Substitutions in a nanobody directed at a tail terminator

The target is a tail terminator protein, and the sequence used here may cover only one domain of it. The site lies on a helical surface and its neighbouring loop and strand residues. The binder is a nanobody (VHH). All structures and binding effects described here are model predictions, and experiments might show something different.

Target sequence: MNLQSLKATLEAALAGQAEVVVGFPKSNAKAPFVAIRPLTLIEGDEGTAITGDFMTLDDQTSAYCAGASVEASYNLALLVMGACQATRVDGYVLTTSMGYSGALVEGLYESQVTIQHNRGGI

Starting nanobody: QLQLVESGGGLVQAGGSMRLSCAASRNVDNYILGWHRQAPGKQRELVAKIILDVPFYADSVKGRFTISRDNTKNTVYLQMNSLKVEDTAVYYCAAFDPLTSPDYWGQGTQVTVSS

The two are predicted to dock like this:
Amino acid sequence: MNLQSLKATLEAALAGQAEVVVGFPKSNAKAPFVAIRPLTLIEGDEGTAITGDFMTLDDQTSAYCAGASVEASYNLALLVMGACQATRVDGYVLTTSMGYSGALVEGLYESQVTIQHNRGGI
Amino acid sequence: QLQLVESGGGLVQAGGSMRLSCAASRNVDNYILGWHRQAPGKQRELVAKIILDVPFYADSVKGRFTISRDNTKNTVYLQMNSLKVEDTAVYYCAAFDPLTSPDYWGQGTQVTVSS
Repeated sequence: MNLQSLKATLEAALAGQAEVVVGFPKSNAKAPFVAIRPLTLIEGDEGTAITGDFMTLDDQTSAYCAGASVEASYNLALLVMGACQATRVDGYVLTTSMGYSGALVEGLYESQVTIQHNRGGI
Repeated sequence: QLQLVESGGGLVQAGGSMRLSCAASRNVDNYILGWHRQAPGKQRELVAKIILDVPFYADSVKGRFTISRDNTKNTVYLQMNSLKVEDTAVYYCAAFDPLTSPDYWGQGTQVTVSS
């Protein structure tokens, strides 16, 4: 999956309701924003629980939806899911799931969407 | 279980209009509701979807089709204007629950656009 293609899809769908970034926001980033990253950065906790093992999930991308309130972060996550669910991006039909919602992270409320790259047809 | 029932399909002349309806058997306020279509010999494709009253459209239908919903009737609509022969397909209503992730599908309704 080309993350710049996914970014462009989310920017078009959100129509300026939130800034979309690849990777991590700047230290002074203001809600609302969506940060998209490979899921492998999240696998570190599971790797800690399983000594020396982790999985690179090349077919997954995480979208971290930041808002000034729990509801704002959750609604932004629903819009990301609406933009991605059953949408073809970079030759893949996407599916989505909510990872968590409304967590307090770095002074903002965050909801996480997992975006899976369906291998299509076979 | 959620059941989806489509209606409103049929035969229409090119340049004409048609409205499809999809009634849900229970509340769908927080679902991603949508329409997909499958033309003969082609893969099923997304047409439109809606969540939180925000619509999303395939490029091929932007400006011609409008998705909307009536939460009091648990119903989603597809208004199709300026119809083209290439819009001929079976149209399926779909619902996706963001929290549990099951897909629900209707039986489909045929739309035929004649030249």

Numbering runs sequentially along each chain and follows no antibody scheme. In the starting design, CDR2 lies along a target helix. Its L52 rests on target N75, L78 and L79, its V54 on target L79, and its F56 on the small target residues A13, G82 and A83. Binder K49 hydrogen bonds to target T87 and to the backbone of target G82 and Q85. Three binder residues, I32 in CDR1 and F96 and P98 in CDR3, gather around target M81. Each candidate is made from, and compared with, the best design so far, called the parent.

Once F96H is made in CDR3, the predicted interaction with the target is strengthened. The phenylalanine lies against target M81 and Q85. Histidine gives up M81 but stays against Q85, and it hydrogen bonds to both Q85 and the backbone of target T96. A ring with polar nitrogens probably suits this polar edge better than a hydrocarbon ring does. Elsewhere, binder I32 reaches target Q85, binder I51 reaches target L78, and binder P98 forms a backbone-to-backbone hydrogen bond with target M98. This candidate becomes the parent.

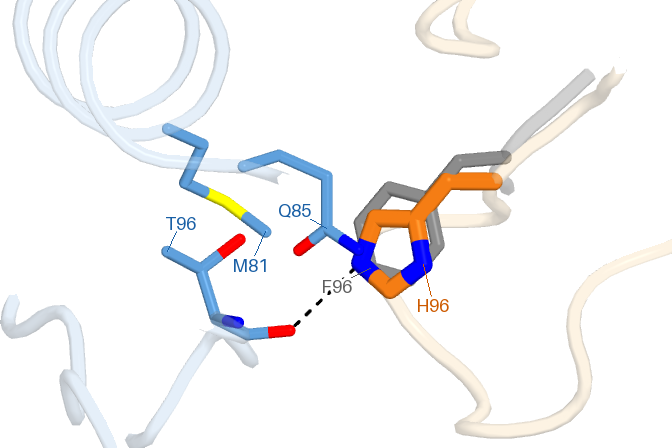
F96H beside target M81, Q85 and T96, with the old side chain in gray, the new one in orange and target residues in blue. Each close-up shows one of several predicted models, with close polar atoms joined by dashes; some don't hold up in repeat predictions, and the text doesn't count them.

For D103E in CDR3, the computed binding verdict is unfavorable. Aspartate only grazes target Q85, and the longer glutamate does the same, so the contacts do not explain the loss.

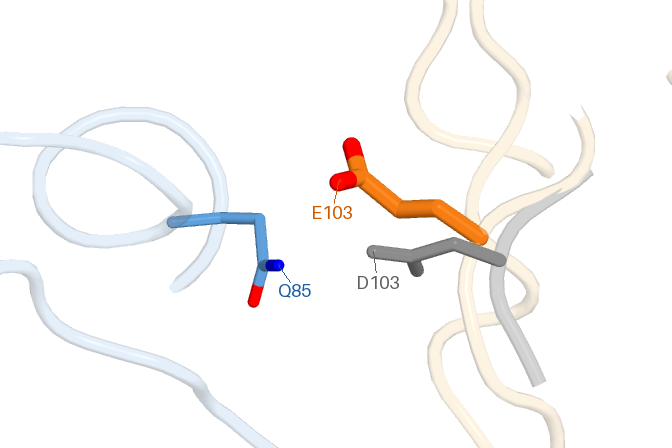
D103E beside target Q85.

With F56M in CDR2 and H96L in CDR3, predicted binding is sharply down. Methionine covers the same target residues as phenylalanine: A13, G82 and A83. Leucine still touches target Q85 but cannot make the histidine's hydrogen bonds. Binder K49 gains a contact with target A83, while binder I32 leaves target Q85 and the backbone bond to target M98 disappears. The missing hydrogen bonds are a plausible cause, although the two substitutions are not tested separately.

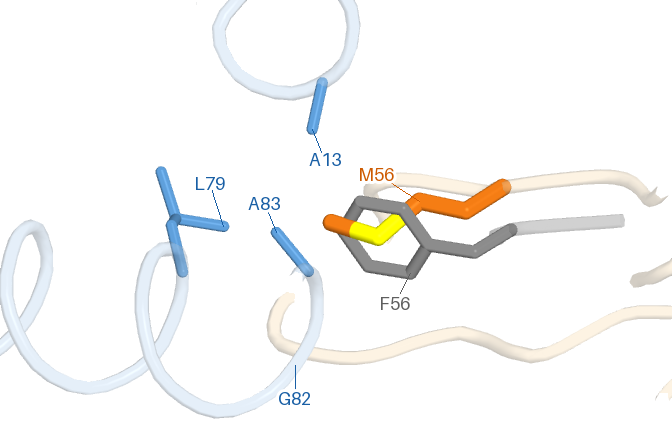
F56M beside target A13, L79, G82 and A83.

Binding after K49R in CDR2 and D103L in CDR3 is predicted to be greatly reduced. In the parent, the lysine hydrogen bonds to target T87 and the backbone of target G82, A83 and Q85, around the end of the helix, where exposed carbonyls can suit an ammonium group. The aspartate hardly meets the target. The candidate cannot be placed reliably, so its contacts, and each substitution's share of the loss, are unknown.

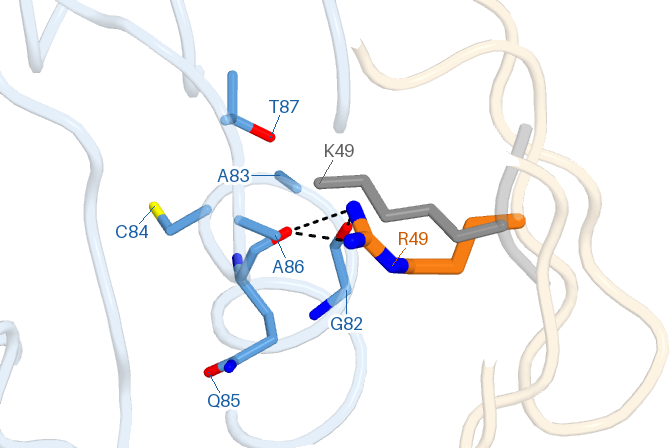
K49R beside the target stretch from G82 to T87.

Judged against the parent, the I51Y candidate's modelled hold on the target is much looser. This CDR2 isoleucine sits against target L78, and with tyrosine no dependable binding arrangement emerges. A large ring with a hydroxyl may fit poorly so close to the helix.

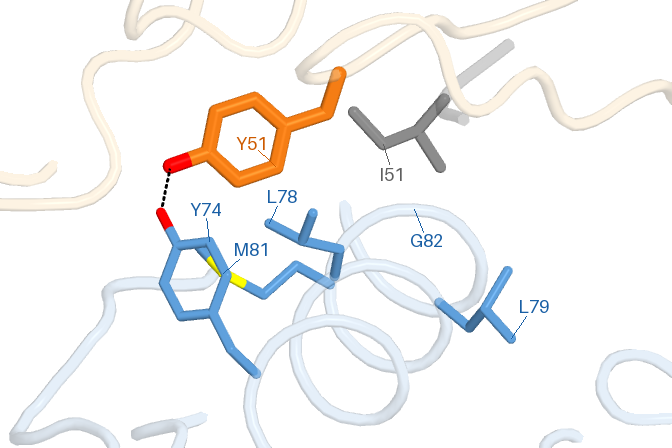
I51Y beside target Y74, L78, L79, M81 and G82.

Once I51D and H96S are made together, the computed interaction is severely undermined, and the nanobody's position on the target becomes uncertain. Aspartate would put a charge next to the hydrophobic target L78, and serine may be too short to bridge target Q85 and T96. Either or both could be responsible.

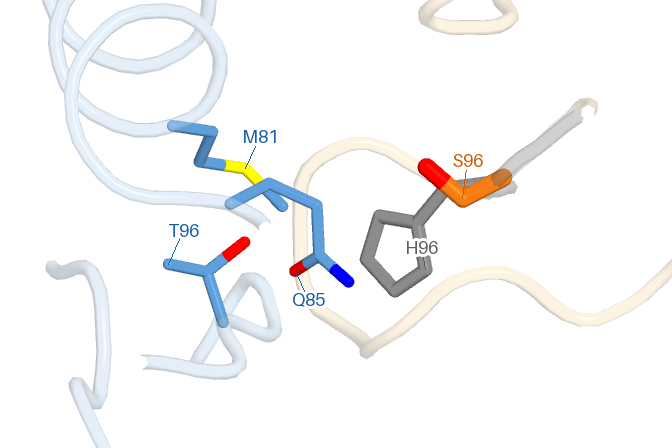
H96S, with the candidate laid onto the parent's pose, beside target M81, Q85 and T96.

For D103N, the predicted verdict is unfavorable. Asparagine forms a hydrogen bond to target Q85, which the aspartate only brushes, so the contacts do not account for the result. An added hydrogen bond does not guarantee a better design.

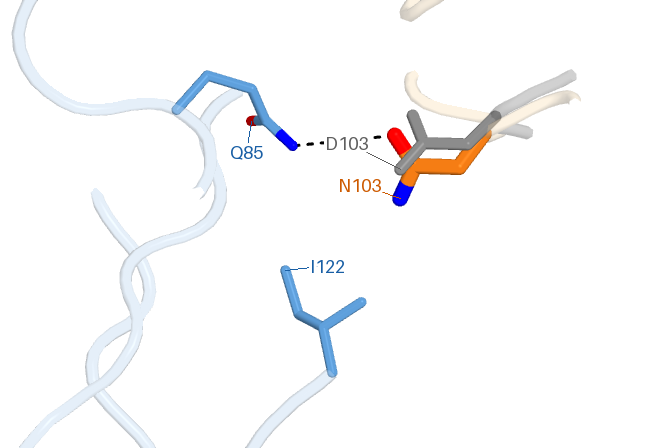
D103N beside target Q85 and I122.

With K49R and I51V, both in CDR2, modelled binding is down. Arginine lies against target G82 and Q85 and keeps the bonds to their backbone, but it lacks the lysine's bonds to target A83 and T87. Valine touches target L79 as well as L78, and binder I32 loses target Q85. The broad guanidinium group may match this cluster of acceptors less well than lysine's compact tip, though the valine may also contribute.

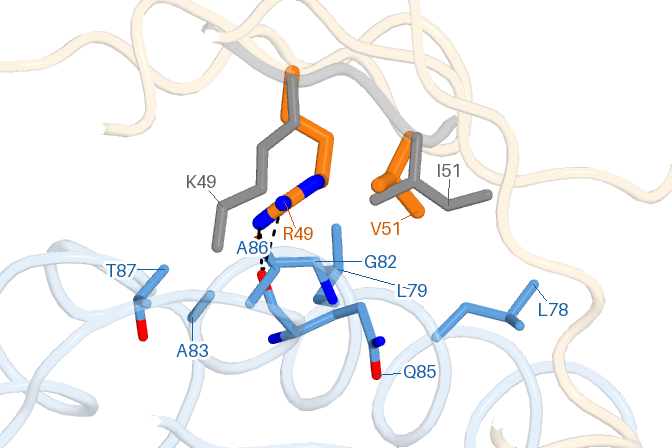
K49R and I51V beside target L78, L79, G82, A83, Q85, A86 and T87.

Binding after N30D in CDR1 and P98V in CDR3 is predicted to improve. The asparagine has no consistent partner on the target, and the aspartate just reaches target Y74. Valine reproduces the proline's contacts, resting on target L78 and M81 and keeping the backbone bond to target M98. Such similar contacts leave the gain unexplained, and neither substitution can be credited alone. Both are carried into the new parent.

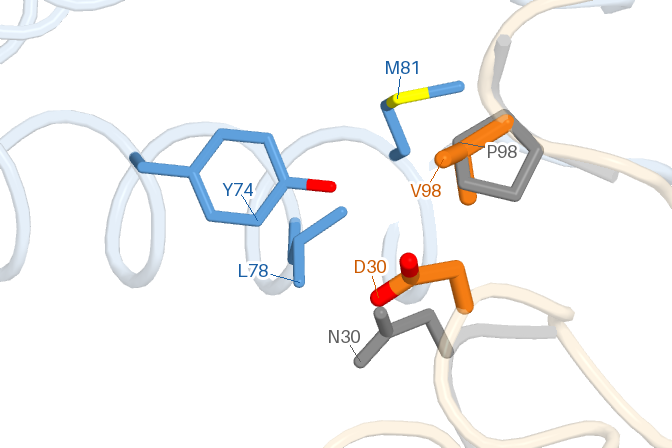
P98V and N30D beside target Y74, L78 and M81.

Relative to this parent, the candidate with K49E and D103A has a far looser predicted hold, and no trustworthy complex is obtained. Glutamate cannot donate the lysine's hydrogen bonds to target T87 and the nearby backbone, and its charge is probably unwelcome among carbonyl oxygens. Alanine removes only a glancing contact with target Q85, but other substitutions at that position are costly on their own, so it may share in the loss.

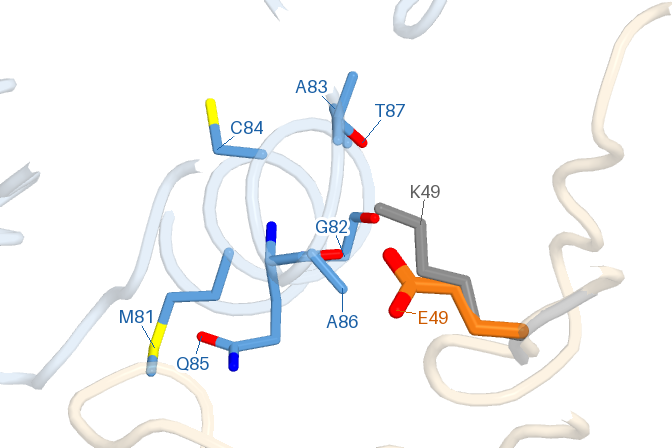
K49E, with the candidate laid onto the parent's pose, beside the target stretch from M81 to T87.

Once L99F is made in CDR3, the modelled interaction stays about as it is in the parent. Leucine leans on target M98, and phenylalanine keeps that contact while extending to target Y74. The extra contact brings no clear benefit, and the leucine is retained.

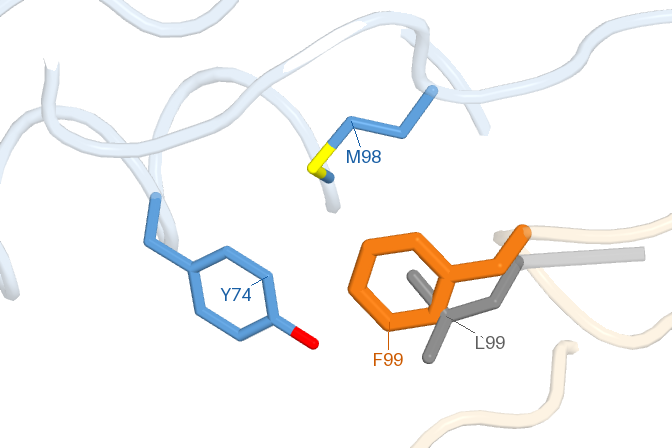
L99F beside target Y74 and M98.

For H96F with V98P, which restores two starting residues, the computed verdict is strongly unfavorable. Phenylalanine returns to target M81 and Q85 without the histidine's hydrogen bonds. Proline still covers target L78 and M81, but the backbone bond to target M98 is lost, as is the contact of binder I32 with target Q85. Proline does make that backbone bond in the earlier parent carrying H96, which suggests that the histidine helps position the loop.

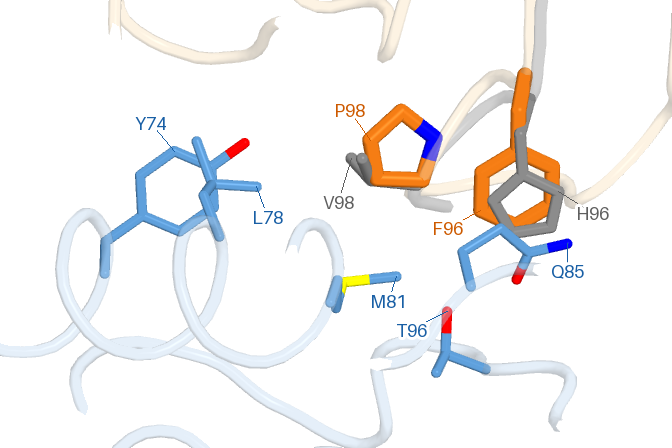
V98P and H96F beside target Y74, L78, M81, Q85 and T96.

With F56G and L99F, expected binding is down. Glycine has no side chain to cover target A13, G82 and A83, while the new phenylalanine again spans target Y74 and M98. Because L99F alone is about neutral in the same parent, the loss probably comes from F56G. These small target residues appear to offer a flat surface that rewards a large nonpolar partner.

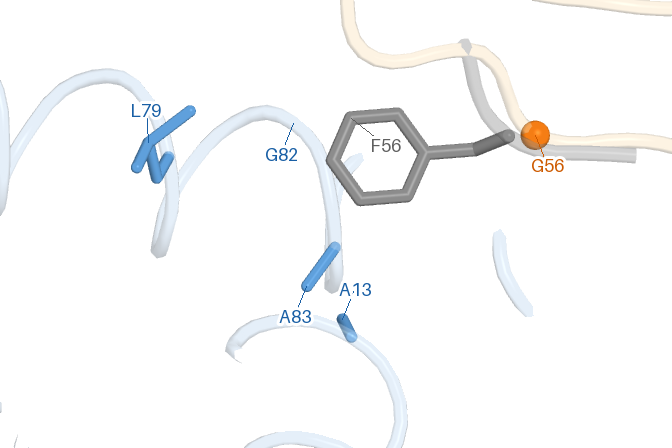
F56G beside target A13, L79, G82 and A83.

Binding after P102Q in CDR3 is computed to improve. Neither proline nor glutamine makes lasting contact with the target. However, the adjacent binder S101 gains a hydrogen bond to the backbone of target T96, while binder V98 loses its backbone bond to target M98. Removing the proline's constraint may let the loop settle differently against the target strand. This candidate becomes the parent.

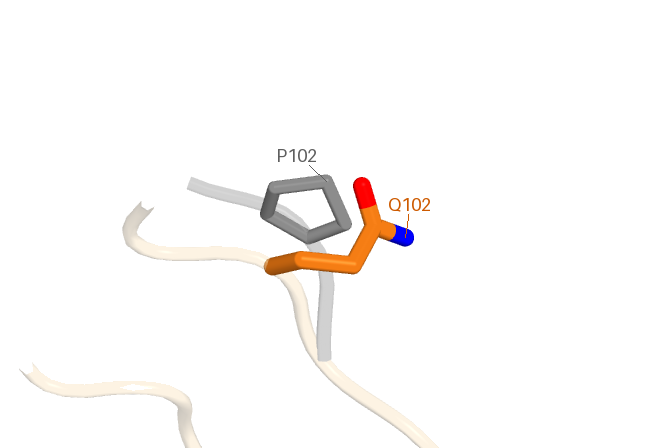
P102Q, with no target residue close enough to be drawn.

Judged against the new parent, the D103Q candidate's predicted hold is neither clearly firmer nor looser. Glutamine skims target Q85 just as aspartate does, and the aspartate stays. A negative charge therefore seems dispensable here, at least in this version of the loop.

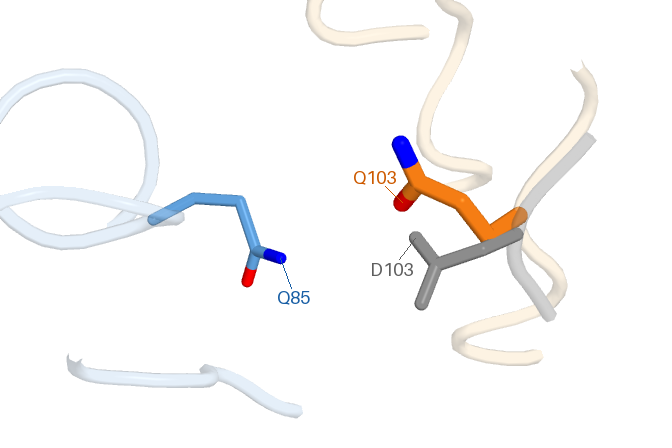
D103Q beside target Q85.

Once H96T is made, the predicted interaction is weakened. Threonine remains against target Q85 but forms neither of the histidine's hydrogen bonds. Two framework contacts also go, those of binder L46 with target A86 and binder W105 with target I122. Polarity alone seems insufficient, probably because the short side chain cannot reach the same partners.

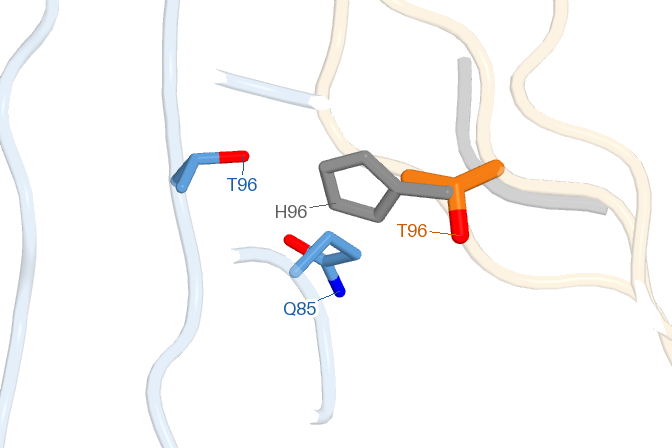
Binder substitution H96T beside target Q85 and T96.

For I51L with H96F, the modelled verdict is strongly unfavorable. Leucine keeps the isoleucine's contact with target L78, but the neighbouring binder L52 comes away from target N75 and L79. Phenylalanine touches target Q85 without bonding to it or to target T96. The result agrees with the other replacements of the histidine, although the altered branching at binder position 51 may add to the loss.

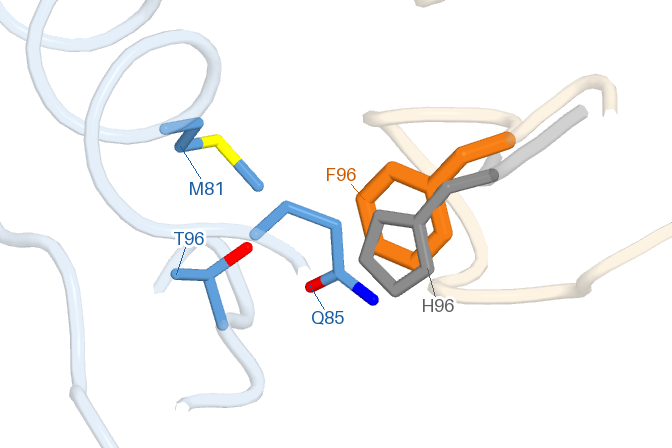
H96F beside target M81, Q85 and T96.

The best design overall carries N30D, F96H, P98V and P102Q. It is predicted to bind far better than the starting nanobody, and its interface is modelled with confidence.

Final nanobody: QLQLVESGGGLVQAGGSMRLSCAASRNVDDYILGWHRQAPGKQRELVAKIILDVPFYADSVKGRFTISRDNTKNTVYLQMNSLKVEDTAVYYCAAHDVLTSQDYWGQGTQVTVSS

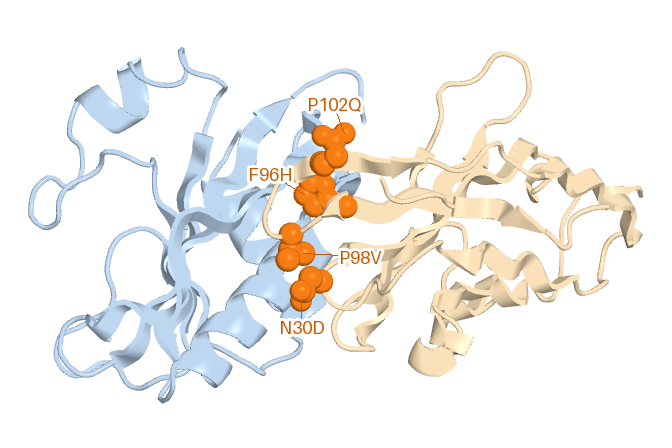
The whole final complex, with the target in pale blue, the binder in pale orange and the side chains that differ from the start as orange spheres.

The predictions favor a binder that covers the target helix with nonpolar side chains and hydrogen bonds to the polar groups at its end and on the adjacent strand. The best-supported preference is histidine at binder position 96, which links target Q85 to the backbone of target T96. Every candidate that replaces it, whether with phenylalanine, leucine, serine or threonine, fares worse. Lysine appears preferred at binder position 49, where it donates bonds to the target backbone and T87, although arginine and glutamate are tested only alongside other substitutions. The nonpolar cover comes from binder I32, I51, L52, V54 and V98 over target L78, L79 and M81, and from binder F56 over target A13, G82 and A83. At the rim, binder framework residues H36 and W105 meet target I122, and binder L46 meets target A86.

The predictions also favor glutamine over proline at binder position 102, and binder D30 and V98 as a pair, even though these substitutions add little direct contact. They argue against tyrosine, and possibly a charge, at binder position 51, and against removing the side chain at position 56. They give no reason to enlarge binder L99 or replace binder D103, where added contacts bring no computed gain.